Side-chain substitutions in a minibinder against an ABC transporter permease

The target was an ABC transporter permease from Bacillota, possibly just one domain of it. The site was a helical face with a neighbouring strand and loops.

Target sequence: MEKKILVDAAELTQLGIDLYNYIRMLDIGTKAKWHNEYLEANEIPCIAFKKESATVEKKNPNIKGGYEAEIPFVIYYRDEVKDTKATLNIVEPLNKLSDIFMKETDDEFPSLKLTNKKIEPVALEMTATPSDATGIENNKATFVASYRFIYRKKGDFE

Starting binder, 67 residues: QSILEQAIEAALQFLSGEISEEEFERRLDALIDELESGGYSDEEEREYLKDMIRFIKFFVKDEKAQQ

Here is the predicted structure of the unmutated complex.
């Protein structure tokens, strides 16, 4: 089996912290509290950030030790349904997050702060549109949307 | 060493297998208790740090479970 070269857990952990710290401060049109233990949260509205993949492969490594990588993640959002036909009040914040990510990417990341100075952000983008995870029950619904963070890591000899 | 740096250090020790999940959770819960006991006077910063520590706890547990 071909051996994949993986990004270090320390790098991924710090990037996850930096991403959460950025995302938690964004105004996406909800006053939801962050409950990253999400499934057991009793309070609504609530919102959670989860990384989707245990491992991240180093892609396109160069001779100076640099590489590219991407971190897939999801946002769960649970709230009362205020538009019974379309759950728009729950879907719209997740789509607004996508719009904010697109603008941040287009503006070359003026707001995202990364701790590791050798990491250059490339893109933040939605990879799957919001979908209903639970169905509507007691006027509540949980939606999930998928996103990814793409970056380049400078090598030690750059 | 700041409270957030202590949380990150514990997370890296847990991911490497140096400490158990129970020890990791106990250390992070102790940091939250320290913040709640009034060692921090700035309410906004206290709530920010508590949120970040809770995030680290669940994010890193999920990451470890996927190893």
């Amino acid at each position: 089996m071909e051996k994949k070269i993986l990004v270090d857990a320390a790098e991924l952990t710090q990037l996850g912290i930096d991403l959460y710290n950025y995302i938690r401060m964004l105004d996406i049109g909800t006053k939801a509290k962050w409950h990253n233990e999400y499934l057991e949260a009793n309070e609504i509205p609530c919102i959670a950030f989860k990384k989707e993949s245990a491992t991240v492969e180093k892609k396109n490594p160069n001779i100076k030790g640099g590489y590219e990588a991407e971190i897939p993640f999801v946002i769960y959002y649970r709230d009362e349904v205020k538009d019974t036909k379309a759950t728009l009040n729950i879907v719209e914040p997740l789509n607004k997050l996508s719009d904010i990510f697109m603008k941040e990417t287009d503006d070359e990341f003026p707001s995202l702060k990364l701790t590791n100075k050798k990491i250059e952000p490339v893109a933040l983008e939605m990879t799957a549109t919001p979908s209903d995870a639970t169905g509507i029950e007691n006027n509540k619904a949980t939606f999930v949307a998928s996103y990814r963070f793409i970056y380049r890591k400078k090598g030690d000899f750059e | 060493q700041s409270i957030l740096e202590q949380a990150i250090e514990a997370a890296l020790q847990f991911l490497s297998g140096e400490i158990s999940e129970e020890e990791f959770e106990r250390r992070l819960d102790a940091l939250i208790d320290e913040l709640e006991s009034g060692g921090y006077s700035d309410e906004e910063e206290r709530e920010y740090l508590k949120d970040m520590i809770r995030f680290i706890k669940f994010f890193v547990k999920d990451e470890k479970a996927q190893q």

The binder's third helix lay along the target's T13 to R24 stretch, also reaching its N36/E37 loop and F49 to K51 strand, with some support from the first helix. Every structure and outcome here reflects a computer's view of the interface, and none was measured in a lab. Substitutions always refer to the binder, and each round began from the running best.

1. Versus the starting design, Y48F with F59H was predicted to bind far worse, with no reliable placement on the target. Binder Y48 had hydrogen-bonded to target N21 through a hydroxyl that phenylalanine lacks. Histidine put a more polar ring where F59 had met target G16, F49 and K51. Either could have been responsible.

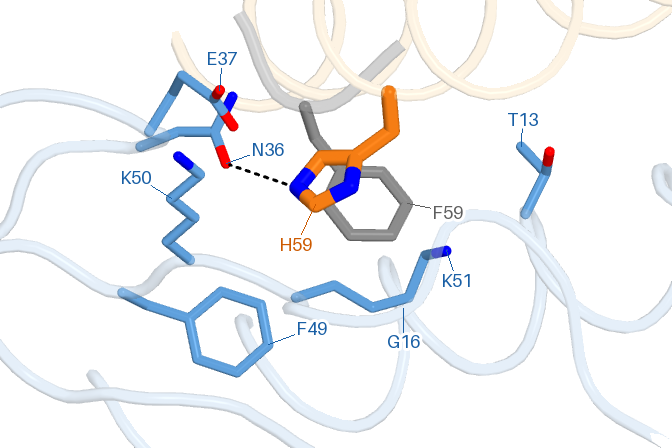
F59H near target G16, F49 and K51, with the old side chain gray, the new one orange and target residues blue. Throughout, dashed lines are the polar contacts of just the one model drawn; a bond that most other predictions lack is treated as absent in the text.

2. The computed outcome of F55W was a large loss of binding. Binder F55 had sat mid-interface among target G16, I17, Y20, N36 and F49. Glycine, having no side chain, can leave a hollow for a ring, but the larger indole probably did not fit, and no convincing complex emerged.

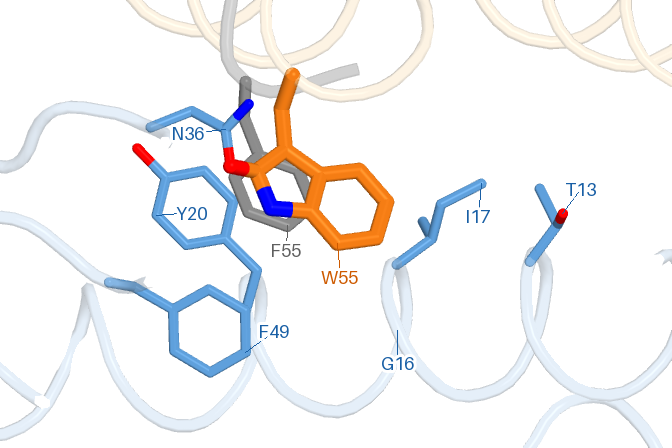
F55W among target G16, I17, Y20, N36 and F49.

3. Against the running best, the Y48W and F59Y variant lost heavily on predicted affinity, and its position became uncertain. Both sites stayed aromatic, but tryptophan removed the hydroxyl that had bonded to target N21, while tyrosine added one near target G16 and F49. Aromatic character alone was apparently insufficient at one or both.

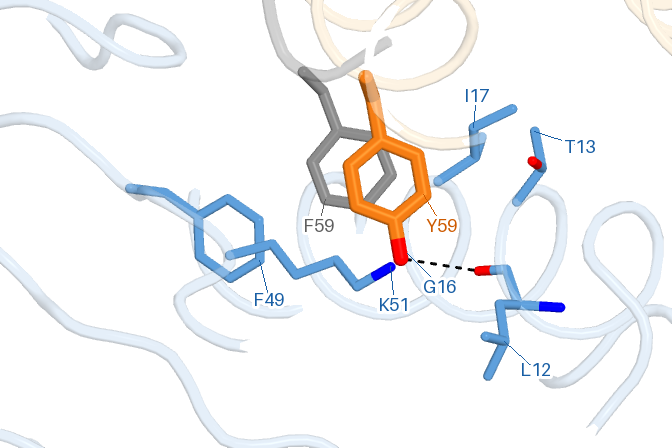
F59Y beside target G16, F49 and K51.

4. D51K with F58W was expected to weaken the complex severely. Binder D51 had formed a salt bridge with target R24 and a hydrogen bond with Y20, so lysine would bring like charges together. That could explain the failure to dock reliably, though the extra bulk at binder 58, against target N36 and E37, may also have mattered.

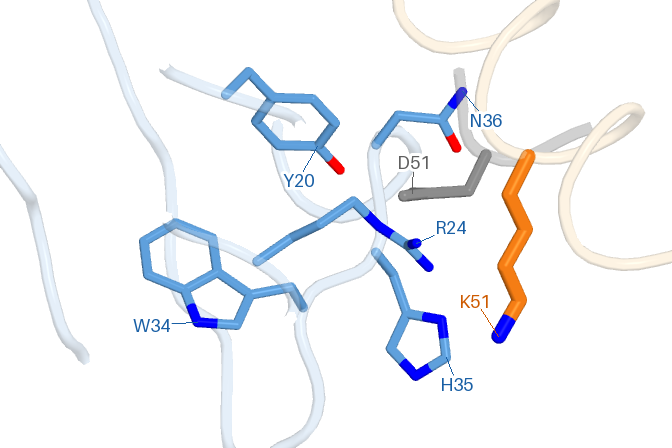
D51K near target Y20 and R24.

5. L15Y with F58P bound far worse in the prediction, without a dependable pose. Binder L15, in the first helix, had only grazed target A9 and T13. Proline removed the ring resting on target N36 and E37 and, lacking a backbone NH, probably disturbed the third helix. The two effects could not be separated.

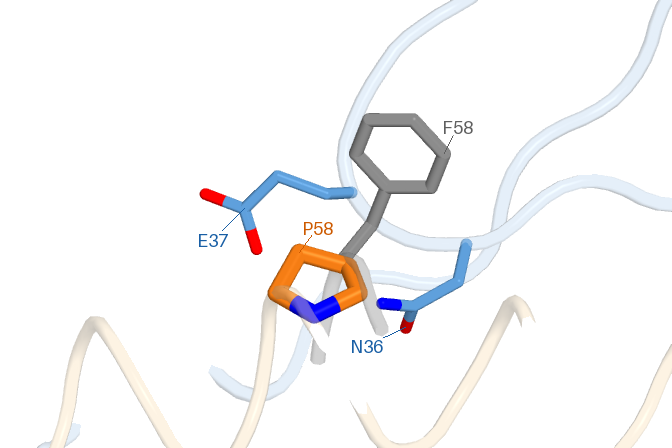
F58P next to target N36 and E37.

6. The outcome of E63V was a predicted gain in binding. Near the end of the third helix, glutamate had hydrogen-bonded to target T13, whereas valine nestled against target A9 and L12. A small hydrophobic group seemed to suit that nonpolar patch better than a charge. Binder L15 also settled onto target A9, and binder D62 formed a salt bridge with target K50, while binder M52 and Q66 lost touch with target N21 and A54, respectively. E63V was carried forward into the running best.

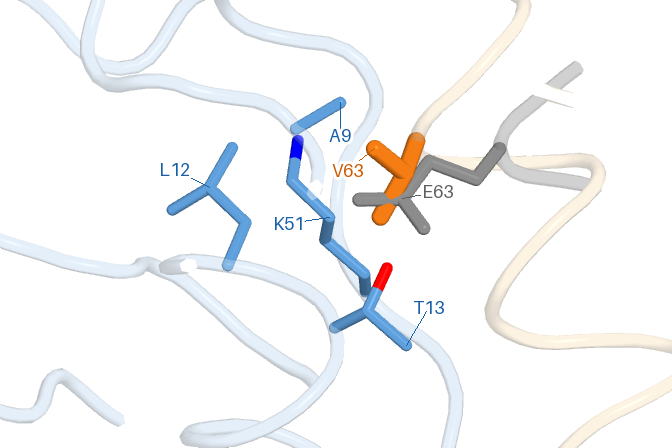
E63V by target A9, L12 and T13.

7. Against the running best, F59I lost on computed affinity. Phenylalanine had spanned target T13, G16, F49 and K51, but isoleucine reached only K51. Binder D62 switched its salt bridge from target K50 to K51, and binder M52 regained target N21, evidently without making up the difference. The flat ring's reach seemed to matter beyond simple hydrophobicity.

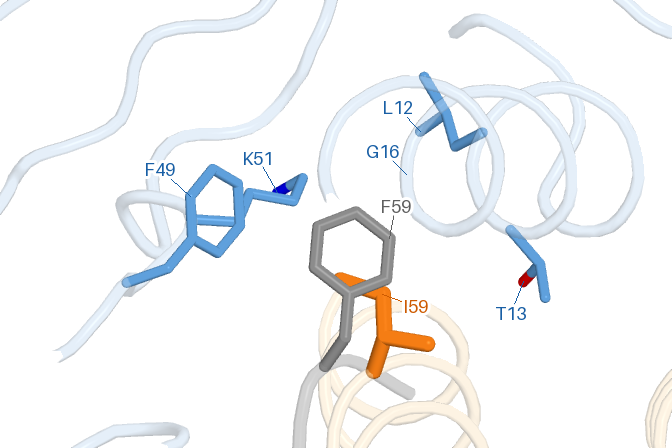
F59I near target T13, G16, F49 and K51.

8. M52R with F58M was expected to weaken the complex greatly, and no trustworthy arrangement was found. Binder M52 had leaned on target Y20, and arginine introduced a positive charge not far from target R24. Methionine at 58 replaced a rigid ring with a flexible chain against the target's N36/E37 loop. Either change might have been costly.

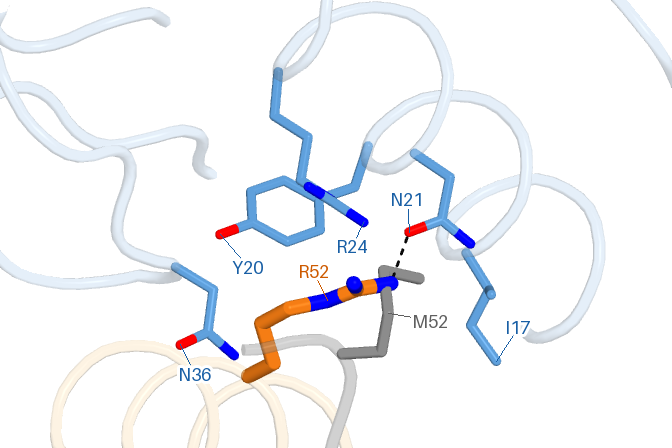
M52R near target Y20, N21 and R24.

9. Versus the running best, L15E with Y48F was modelled as binding far worse and could not be placed with confidence. Glutamate put a charge where leucine had covered target A9, and phenylalanine again gave up the hydrogen bond to target N21. Y48F was shared with round 1, which made it suspect, but it was never tested alone.

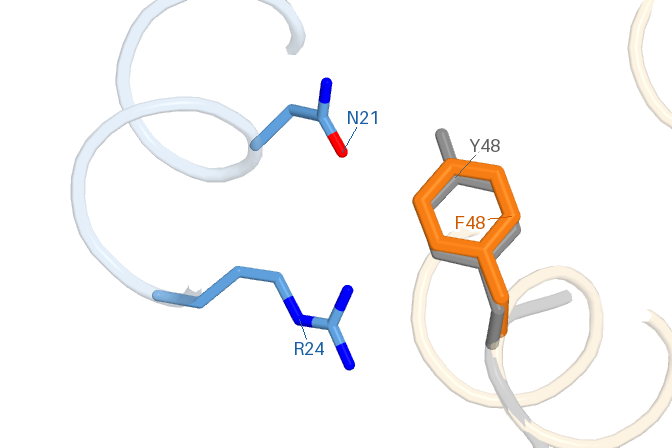
Y48F beside target N21 and R24.

10. The predicted outcome of I8F with F59Q was a steep loss of binding, with no well-defined complex. Binder I8, in the first helix, had touched target I17, where phenylalanine might crowd the fit. Glutamine removed the ring lying over target G16 and F49. That echoed round 7, although here the blame could not be assigned.

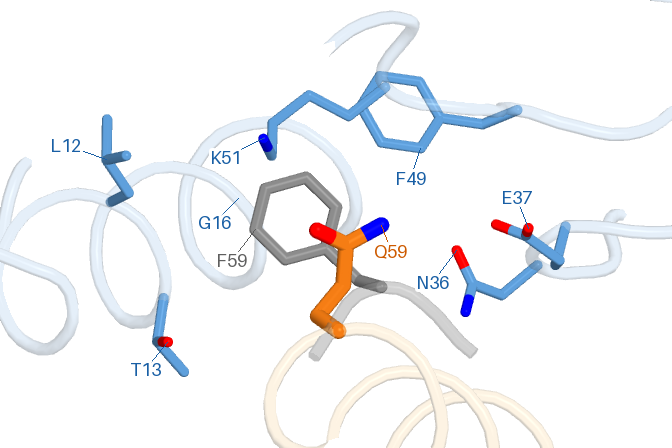
F59Q near target T13, G16, F49 and K51.

11. The D51T variant lost badly on predicted affinity and had no settled binding mode. Neutral, β-branched threonine could not reproduce the aspartate's salt bridge to target R24, and might also have missed the hydrogen bond to Y20. As a lone substitution, it suggested that the carboxylate itself was needed.

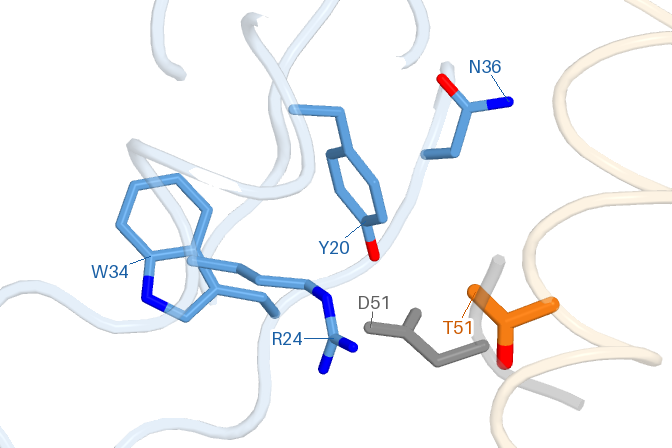
D51T facing target Y20 and R24.

12. F55L was expected to weaken the complex sharply, leaving the binder's placement in doubt. Leucine kept the position hydrophobic, but it is smaller and not flat. It presumably could not fill the space over target G16 and I17 while also reaching Y20, N36 and F49.

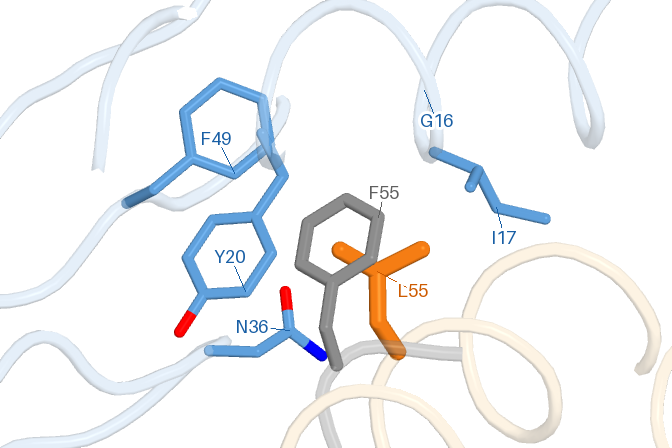
F55L among target G16, I17, Y20, N36 and F49.

13. Versus the running best, F55Y was predicted to bind far worse, with no credible pose. The only addition was a hydroxyl at the ring's tip. In the space bounded by target G16, Y20, N36 and F49, that group may have clashed or been buried without a partner.

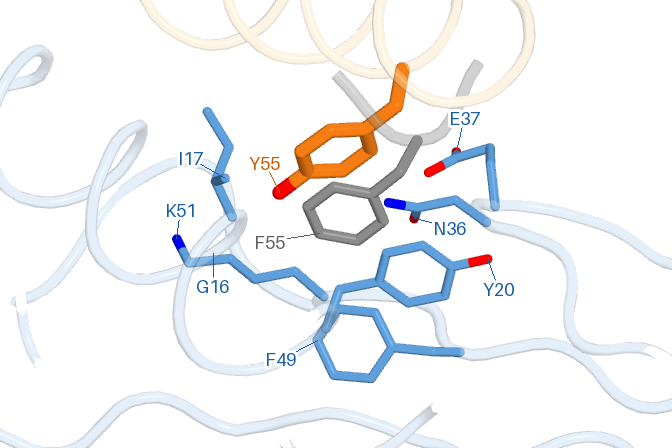
F55Y surrounded by target G16, I17, Y20, N36 and F49.

14. The computed outcome of K57G was no real change in binding. This third-helix lysine had only brushed target E37, and glycine made no lasting contact. Binder Y48, D51 and M52 picked up contacts with target M25, N36 and N21, respectively, while binder F59 lost target F49 and the D62 bridge to target K50 disappeared. The lysine seemed to contribute little, but the substitution was not kept.

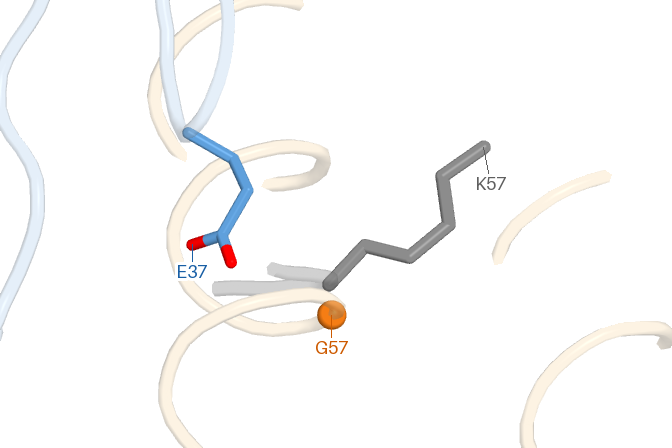
K57G near target E37.

15. Against the running best, I56Q lost by a wide margin on predicted affinity, and the binder no longer docked convincingly. Isoleucine had rested against target I17 in the middle of the helical face. A polar amide was probably a poor cover for that hydrophobic side chain.

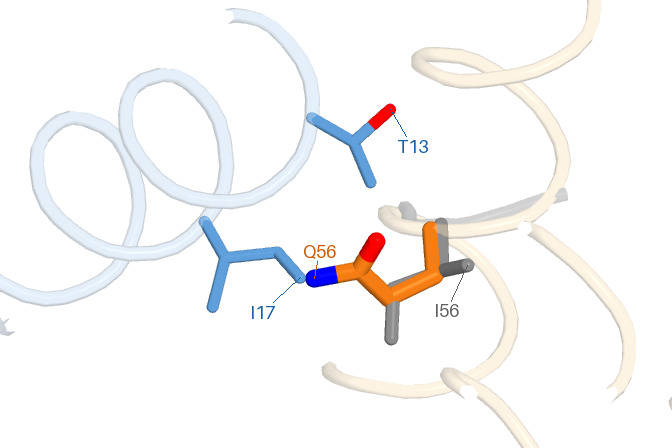
I56Q near target T13 and I17, with the variant overlaid on the earlier design's pose.

16. I8L with F55N was expected to weaken the complex drastically, and it yielded no reliable structure. Leucine was a conservative change beside target I17, whereas asparagine left a small polar group in place of the ring over target G16. The earlier results at 55 made F55N the likelier cause, though it was not isolated.

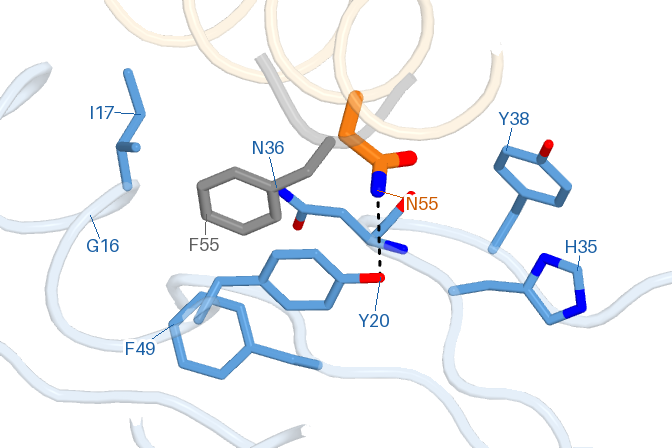
F55N among target G16, I17, Y20, N36 and F49.

17. Versus the running best, S37N with V60A was predicted to bind better. Binder position 37, in the second helix, made no persistent target contact before or after, and position 60, in the third, only skimmed target T13 either way. Binder L15 gained target T13 and binder M52 regained target N21, while the D62 bridge to target K50 was lost. The helices may have settled slightly differently, but the contacts did not clearly explain the gain or single out either substitution. Both were kept.

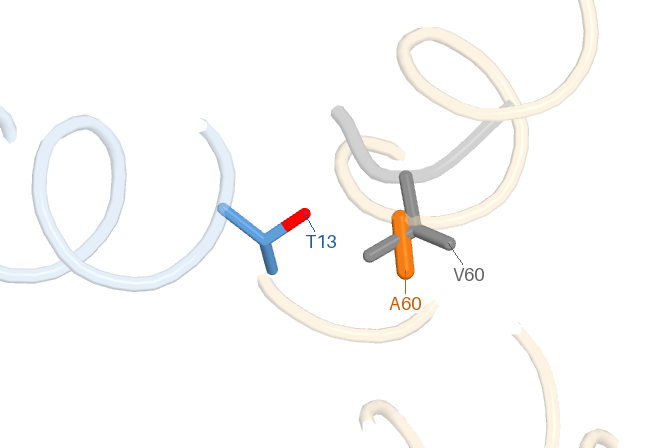
V60A beside target T13.

The best design overall combined S37N, V60A and E63V. It was predicted to bind far better than the start, with a confidently modelled interface.

Final binder: QSILEQAIEAALQFLSGEISEEEFERRLDALIDELENGGYSDEEEREYLKDMIRFIKFFAKDVKAQQ

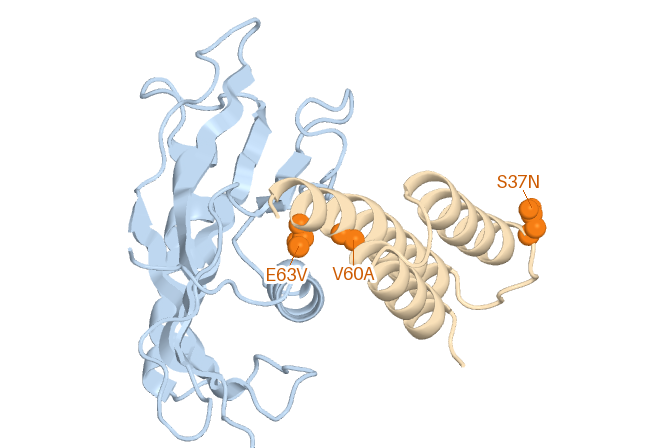
The final complex, with the target pale blue, the binder pale orange and side chains that differ from the start as orange spheres.

For this target, the predictions favored a hydrophobic, aromatic strip along the binder's third helix. At its center was F55, over target G16 and I17, where larger, smaller and hydroxyl-bearing replacements all fared badly. F59 extended the strip to target F49 and K51, I56 covered target I17, and a small nonpolar V63 suited target A9 and L12 better than glutamate. The main polar anchor was D51, paired with target R24 and Y20.

Also worth retaining, though changed only in pairs, were binder Y48 against target N21, M52 against Y20, F58 against the N36/E37 loop, and L15 against A9 and T13. The predictions argued against resizing the ring at 55, losing the ring at 59, removing the negative charge at 51 or making 56 polar. There was more freedom at positions with little or no target contact, namely binder 37, 57 and 60.